# Side-chain replacements in a minibinder against a DJ-1/PfpI domain protein

The target is a DJ-1/PfpI domain-containing protein from Notoacmeibacter, and the sequence used may be a single domain of it.

Target sequence: MKLDTCRIGILTTDGFDAPALHAIRDELRLEGAEVRLLSLADRRIRGWSKDGWSKEEHVDMVLDEVVRTDFDMLVIPPGLIAVDALKGERFAINFIARFHAGGRVVAACGHAPILLSEAGIVRGRIVTGTRTIRNDLRNAGAFVRESGPRSDRQIVTSAGNRELPDFISAIADRFLVRDRELESA

Starting binder, 70 residues: MSEKDKFIELENEAYLELKKKAKDKKSVRELFAEFLDKLAKSGSSFAKYYLKGFKKFVEEEFGVKFDDLQ

Structure prediction before any mutation:
Amino acid sequence: MKLDTCRIGILTTDGFDAPALHAIRDELRLEGAEVRLLSLADRRIRGWSKDGWSKEEHVDMVLDEVVRTDFDMLVIPPGLIAVDALKGERFAINFIARFHAGGRVVAACGHAPILLSEAGIVRGRIVTGTRTIRNDLRNAGAFVRESGPRSDRQIVTSAGNRELPDFISAIADRFLVRDRELESA
Amino acid sequence: MSEKDKFIELENEAYLELKKKAKDKKSVRELFAEFLDKLAKSGSSFAKYYLKGFKKFVEEEFGVKFDDLQ
Repeated sequence: MKLDTCRIGILTTDGFDAPALHAIRDELRLEGAEVRLLSLADRRIRGWSKDGWSKEEHVDMVLDEVVRTDFDMLVIPPGLIAVDALKGERFAINFIARFHAGGRVVAACGHAPILLSEAGIVRGRIVTGTRTIRNDLRNAGAFVRESGPRSDRQIVTSAGNRELPDFISAIADRFLVRDRELESA
Repeated sequence: MSEKDKFIELENEAYLELKKKAKDKKSVRELFAEFLDKLAKSGSSFAKYYLKGFKKFVEEEFGVKFDDLQ
């Protein structure tokens, strides 16, 4: 399988886009990846669906427990409510920044790319996100596109749920390139 | 019922009312104001953590802007 050595942390909290989380997690697992759900401090979080708040998901690790080298990739799913909550958490923003500084892939979809700008890692990068965050991304110094997915070195971004299959493919492709880079070091 | 569960029920109720009854920006504002009144009367402290995000969600979903002081 493409990703059978890949360890992926999905970072989110209450308000995540439940269909998108499930699609990302399930498809990456089908490609062979070990996928763990990460969150702030709670072991149970609720998603958001077309009819509002949905059922709980169990959190595999809270951020205090995470050693960044436990994961090859960090994936931040869509969900405006969850993204807004994470945006207000300095610990989560610092975790993203340090994960990226370690040279590891960070992927974000929908509203989630705003967290990359909060982490200070989008300046000079080609990125995308949902329409309502694009001016914020530009103001942070990014080169913003209206559609994705966009890969710029270790950063992968996508605009929303219509692009989810392509976003997942871009994540997988980026891991395979990163893996070859690590082997040649 | 936990505070989180009370908050979730109030927001679900508000979201479903918005989906069902919202017809224009005025009706969205009225329905959201009703939600805020119910939330204030509920006394839930947990709701403060996610109210901002829900407000932004309603603004995007229904194409309205609320006063930042609300």

The site on the target includes a stretch of strand and loop carrying R46, W48, K50, D51, G52 and W53, the loop residue D14, and the helical residues L80, I81, D84, A85, H111 and T132. The binder meets it with helices 1 and 3. All structures and binding effects described here are computed, and none is measured. Each trial is compared with the working design, the best so far, which is initially the starting binder.

## 1. D5->E + Y15->I

With D5->E + Y15->I, predicted binding worsens sharply. In the starting binder, D5 forms a salt bridge with target R46, while Y15 lies against target W48, D51 and G52 and hydrogen-bonds to the K50 backbone. Glutamate keeps the charge at greater length, whereas isoleucine has neither ring nor hydroxyl. The variant cannot be placed reliably, and the two effects cannot be separated.

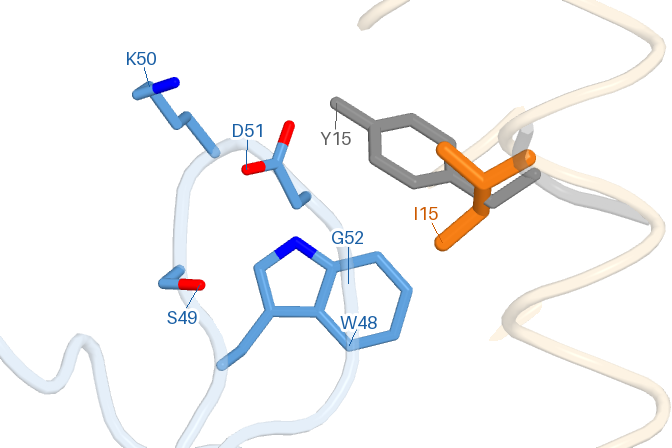
Y15->I near target W48, K50, D51 and G52, with the variant laid onto the earlier design's pose; in close-ups the old side chain is gray, the new one orange and target residues blue. Only one of the repeated predictions is pictured each time, with dashes for its possible hydrogen bonds; the description keeps to bonds found in a majority of the models.

## 2. K56->L

K56->L registers as making little difference to predicted affinity. On helix 3, the lysine forms a salt bridge with target D84 but also sits near the like-charged target K87. Leucine only grazes L80 and D84. Removing an attraction and a repulsion together may roughly balance out. The replacement is not kept.

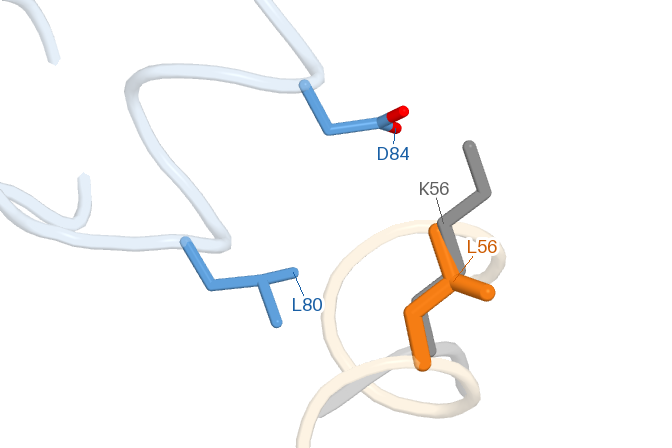
K56->L beside target L80 and D84.

## 3. F54->L

The F54->L variant is predicted to bind the target better. Phenylalanine on helix 3 rests against target W48, and leucine touches both W48 and I81, so the smaller, branched side chain may fit this hydrophobic surface more easily. Elsewhere, binder K4 gains a salt bridge with target D42 and binder Y15 meets target K50, although binder D5 approaches the like-charged target E56. This variant becomes the working design.

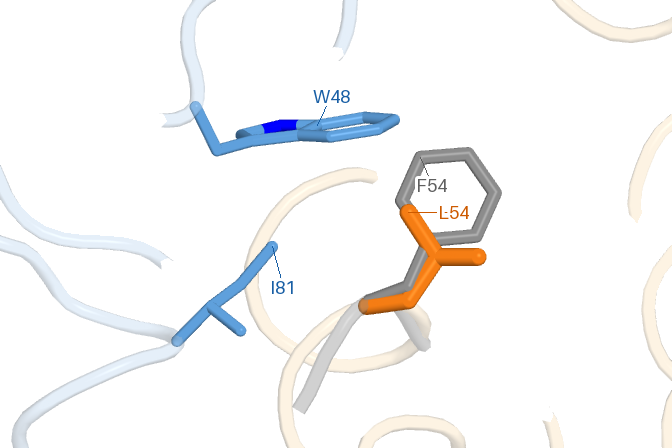
F54->L beside target W48 and I81.

## 4. I8->F

In the model, I8->F moves binding steeply downward. Isoleucine on helix 1 sits against target R46 and W53, and phenylalanine keeps these neighbours while extending to D14. However, binder F46 loses target D14, and binder Y15 loses its contact and backbone hydrogen bond with target K50. The larger ring appears to gain its contact at the expense of others.

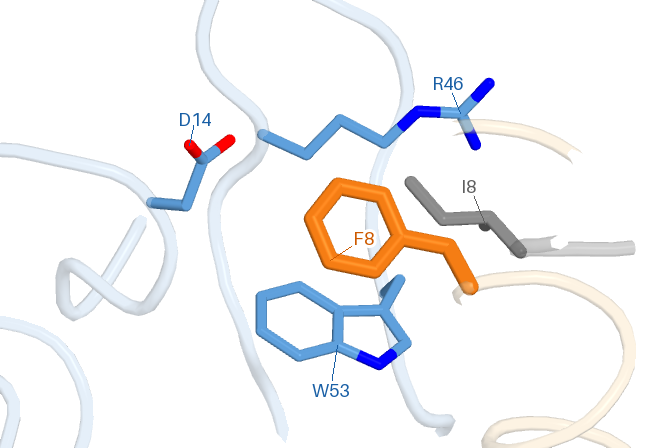
I8->F among target D14, R46 and W53.

## 5. S2->V + Y15->H

The S2->V + Y15->H change greatly decreases the binder's predicted affinity. Binder S2, in a loop, only brushes target R44, whereas Y15 covers target W48, K50 and G52. No dependable pose emerges for the variant. The more extensive contacts of the tyrosine make its loss the likelier cause, but this pair does not establish that.

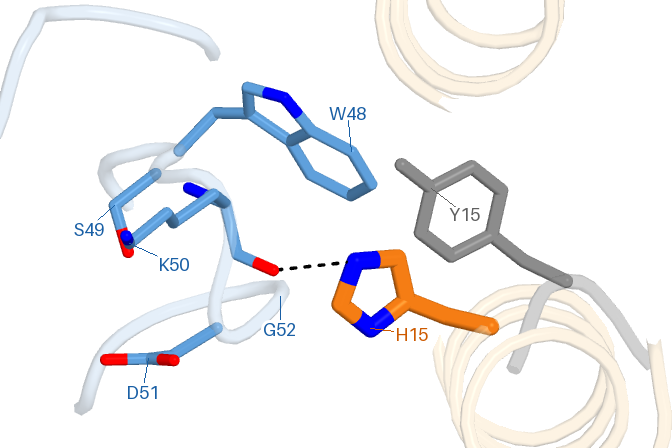
Y15->H beside the target segment from W48 to G52.

## 6. E11->M

For E11->M, modelled binding worsens markedly. The helix 1 glutamate hydrogen-bonds to target W53, whereas methionine offers only nonpolar contact with it. The salt bridge from binder D5 to target R46 also disappears, as do the contacts of binder N12 and L16 with target G52 and D51. It is unclear whether the missing hydrogen bond or this wider loosening matters more.

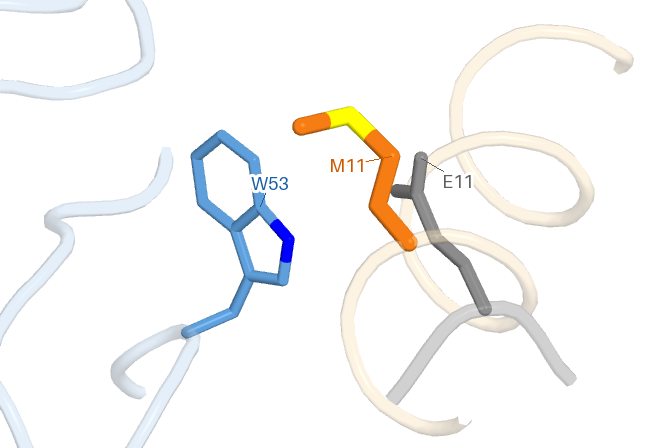
E11->M beside target W53.

## 7. E11->Y + Y15->S

E11->Y + Y15->S registers as a large predicted loss of affinity. Binder S15 keeps the hydrogen bond to the target K50 backbone but no longer covers W48, K50 and G52. Binder Y11 gives up its bond to target W53, meeting W48, G52 and the S49 backbone instead, and binder D5 loses target R46. A ring at position 11 seems not to substitute for one at 15, although neither replacement is isolated here.

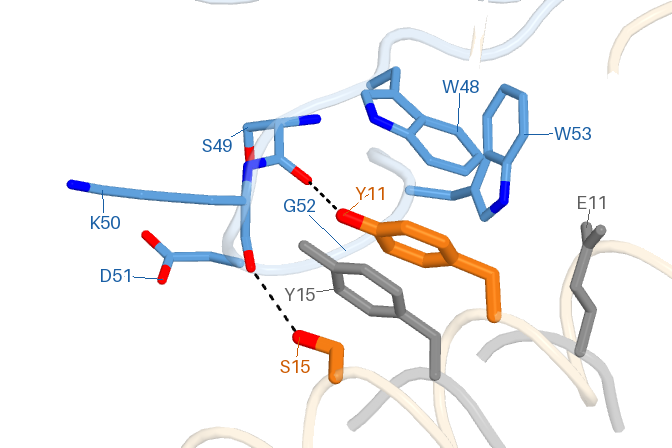
E11->Y + Y15->S beside the target segment from W48 to W53.

## 8. K56->L + F57->T

The K56->L + F57->T variant is expected to bind the target better. Binder L56 keeps the lysine's contact with hydrophobic target L80 while shedding both the D84 salt bridge and the repulsion from K87. Binder F57 spans target W48, S49, K50 and I81, whereas threonine touches only W48. Binder Y15 also loses target K50, and binder K19 its salt bridge with target D51.

These thinner contacts do not explain the gain. The neutral result in trial 2 hints at a role for threonine, but that trial used a different background and F57->T is not tested alone. Both replacements enter the working design.

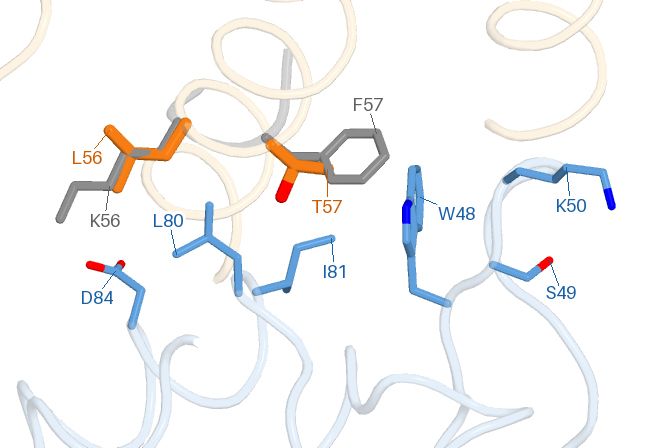
K56->L + F57->T near target W48, K50, L80, I81 and D84.

## 9. I8->F

On the updated working design, I8->F moves computed binding downward. Phenylalanine again adds target D14 to the R46 and W53 contacts of isoleucine. Binder F46 loses both D14 and W53 of the target, and binder Y50 loses its hydrogen bond to target T13. This suggests that the ring competes with helix 3 for the same surface.

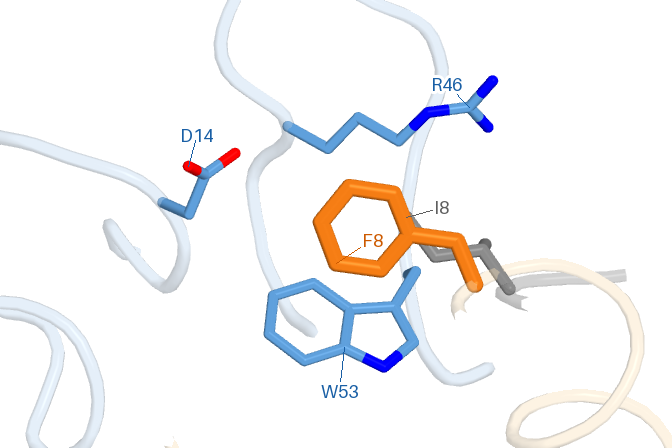
I8->F among target D14, R46 and W53.

## 10. K4->D + N12->A

The K4->D + N12->A change sharply decreases predicted affinity. Binder K4 forms salt bridges with target D14 and D42 and a hydrogen bond to the R44 backbone, so aspartate would face acidic partners with their own charge. Binder N12 lies against target G52 and W53 and bonds to the W53 backbone, which an alanine side chain cannot do. The variant has no reliable placement, and either replacement could be responsible.

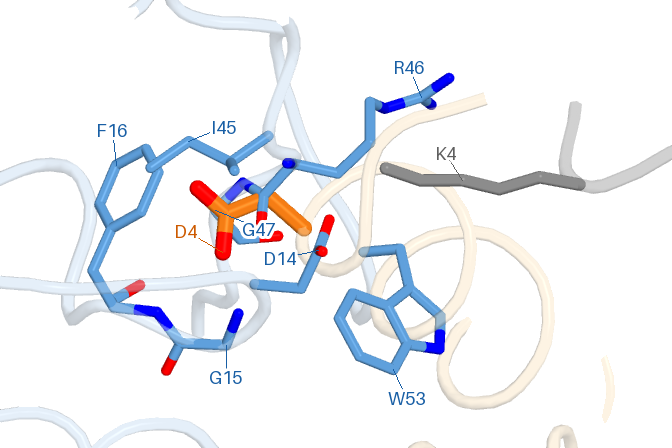
K4->D near target D14, R46 and W53, with the variant laid onto the earlier design's pose.

## 11. K52->N

With K52->N, predicted binding improves. The helix 3 lysine lies against target D84 and forms a salt bridge with it, whereas asparagine makes a hydrogen bond to the same residue. A short, neutral amide may engage this carboxylate without the cost of ordering a long, flexible chain. Binder Y15 also gains contact with target D51, while binder E11 lies less closely against target W53. The replacement joins the working design.

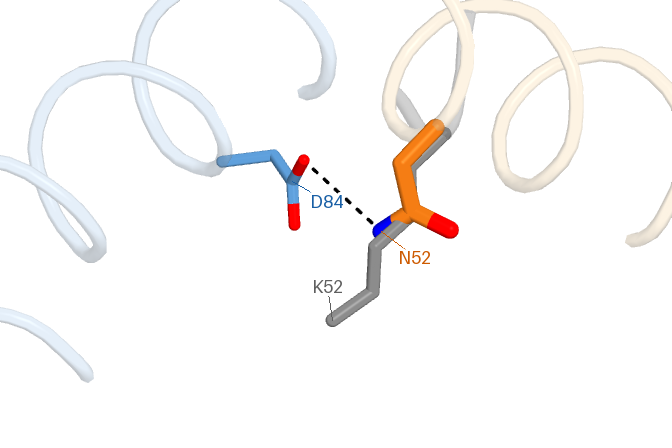
K52->N beside target D84.

## 12. I8->F

With N52 now in the binder, I8->F registers as a large loss of modelled affinity. The ring once more reaches target D14 as well as R46 and W53. Binder K4 gains a salt bridge with target D42, but binder Y15, F46 and Y50 lose contacts with target D51, W53 and T13, respectively. Disturbance of F46 on all the backgrounds tried supports crowding as the explanation.

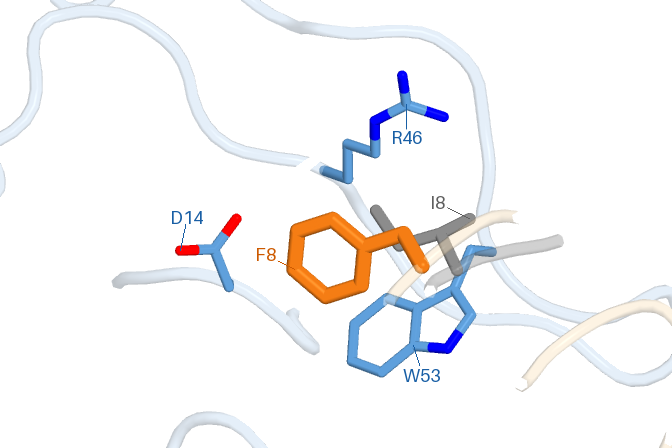
I8->F among target D14, R46 and W53.

## 13. Y15->H

The Y15->H variant is predicted to bind the target far less well. Tyrosine covers target W48, D51 and G52, whereas histidine touches W48 and K50 and bonds to the K50 backbone. Despite some new contacts elsewhere, binder N12, L16 and F46 lose target G52, D51 and W53, respectively. This replacement stands alone, and it suggests that the larger tyrosine ring helps seat helix 1 along the target loop.

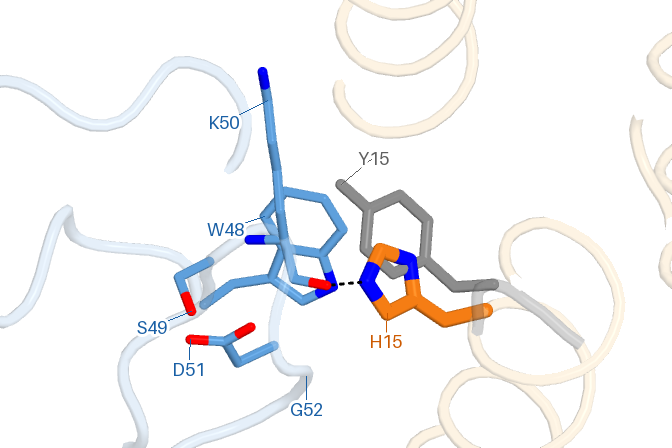
Y15->H beside the target segment from W48 to G52.

## 14. I8->F + N12->Q

According to the model, I8->F + N12->Q moves binding far downward. Binder Q12 keeps the asparagine's contacts with target G52 and W53 and adds a hydrogen bond to the D51 backbone. Binder F8 again reaches target D14, while binder F46 loses target W53 and binder Y50 loses target T13 and A85. The pattern resembles I8->F alone, and glutamine does not rescue it.

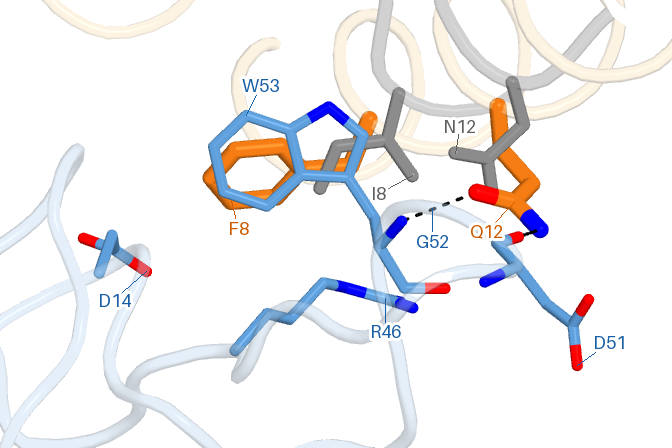
I8->F + N12->Q near target D14, R46, D51, G52 and W53.

## 15. N12->Q

By itself, the N12->Q change decreases the binder's expected affinity. Glutamine preserves the contacts with target G52 and W53 and again bonds to the D51 backbone, with no losses evident elsewhere. The contacts do not account for the decline, although the longer side chain may fit less comfortably against the loop.

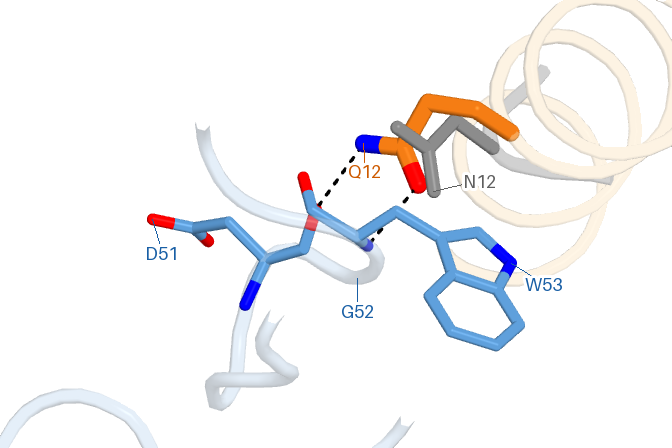
N12->Q beside target D51, G52 and W53.

## 16. N52->Y

With N52->Y, computed binding worsens. The asparagine's hydrogen bond to target D84 gives way to a glancing contact from tyrosine, and binder E60 no longer rests against target T132. Together with trial 11, this suggests that a compact polar side chain suits this position better than a long or bulky one.

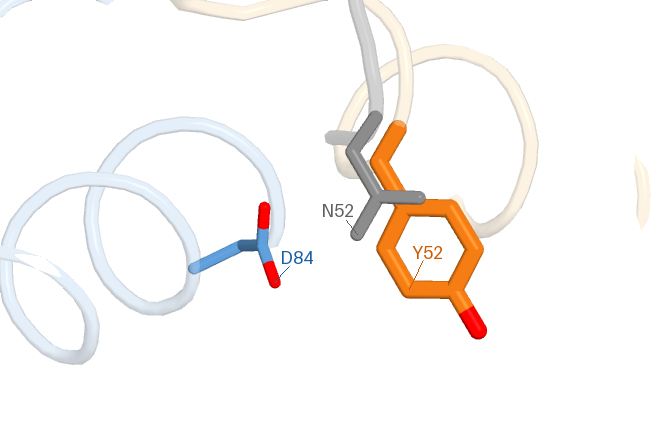
N52->Y beside target D84.

## 17. E11->L + L54->M

E11->L + L54->M registers as roughly neutral for predicted affinity. Binder L11 exchanges the hydrogen bond to target W53 for nonpolar contact, and binder M54 extends from target W48 to W53 and I81. Helix 1 gains contacts with target D14 and D42 but loses others with R46, D51 and G52. Methionine may offset a cost at position 11, or leucine may simply be tolerated there. Either way, the E11 hydrogen bond appears dispensable in this combination. The pair is not kept.

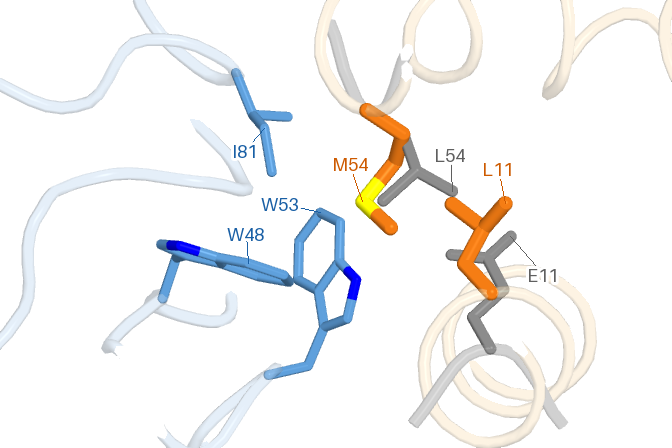
E11->L + L54->M near target W48, W53 and I81.

## 18. F7->L

The F7->L variant is predicted to bind the target less well. Neither side chain makes a persistent target contact at this helix 1 position in the current background. Although binder L54 gains target I81, binder K4 loses its salt bridge with target D14, and binder Y49 and Y50 lose target A85 and T13, respectively. The phenylalanine may act indirectly, by supporting the arrangement of the helices.

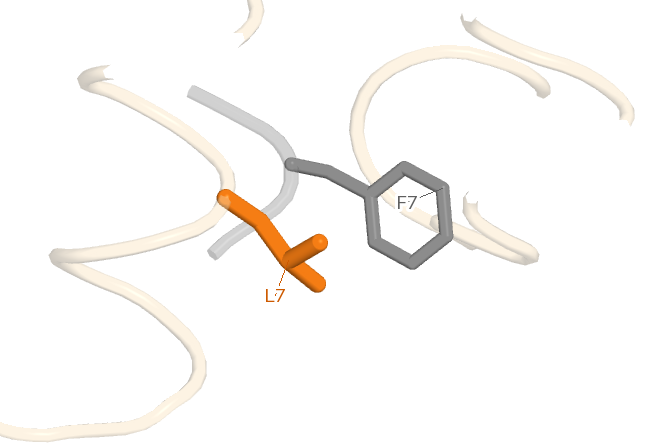
F7->L, with no target residue close enough to be drawn.

## Final design and requirements of the site

The best design overall comes from trial 11 and carries K52->N + F54->L + K56->L + F57->T, all on helix 3. It is predicted to bind far better than the starting binder, and its interface is modelled with confidence.

Final binder: MSEKDKFIELENEAYLELKKKAKDKKSVRELFAEFLDKLAKSGSSFAKYYLNGLKLTVEEEFGVKFDDLQ

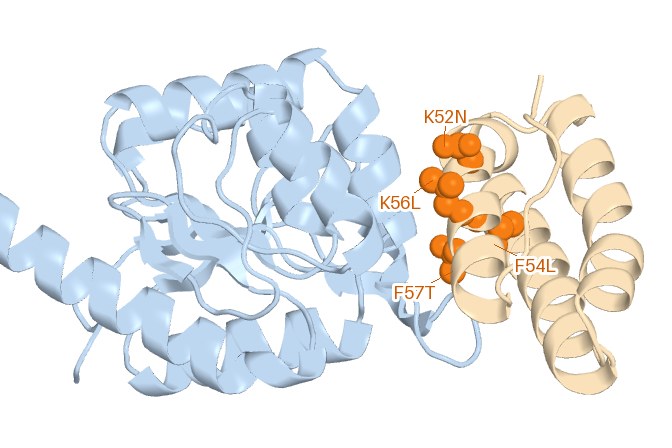
The final complex, with the target pale blue, the binder pale orange and the side chains that differ from the start as orange spheres.

On helix 1, the predictions favor the original side chains. These include a moderately sized hydrophobic I8 against target R46 and W53, a short amide at N12 for the W53 backbone, and Y15 across target W48, D51 and G52. Binder K4 and D5 complement the charges of target D14 and R46, although neither is tested alone. Binder E11 hydrogen-bonds to target W53, and F7 appears to give indirect support.

On helix 3, the predictions favor compact side chains: N52 bonding to target D84, L54 against W48, and the pair L56 and T57 against L80 and W48. Other binder residues contribute contacts but are never varied. F46 and Y50 cover target D14 and W53, Y49 meets A85 and E89, and E60 hydrogen-bonds to H111 and T132.

The predictions argue against phenylalanine at binder position 8, smaller residues at 15, glutamine at 12, methionine at 11, leucine at 7 and tyrosine at 52. At this site, they favor side chains that leave their neighbours well seated, since added contacts alone do not ensure better modelled binding.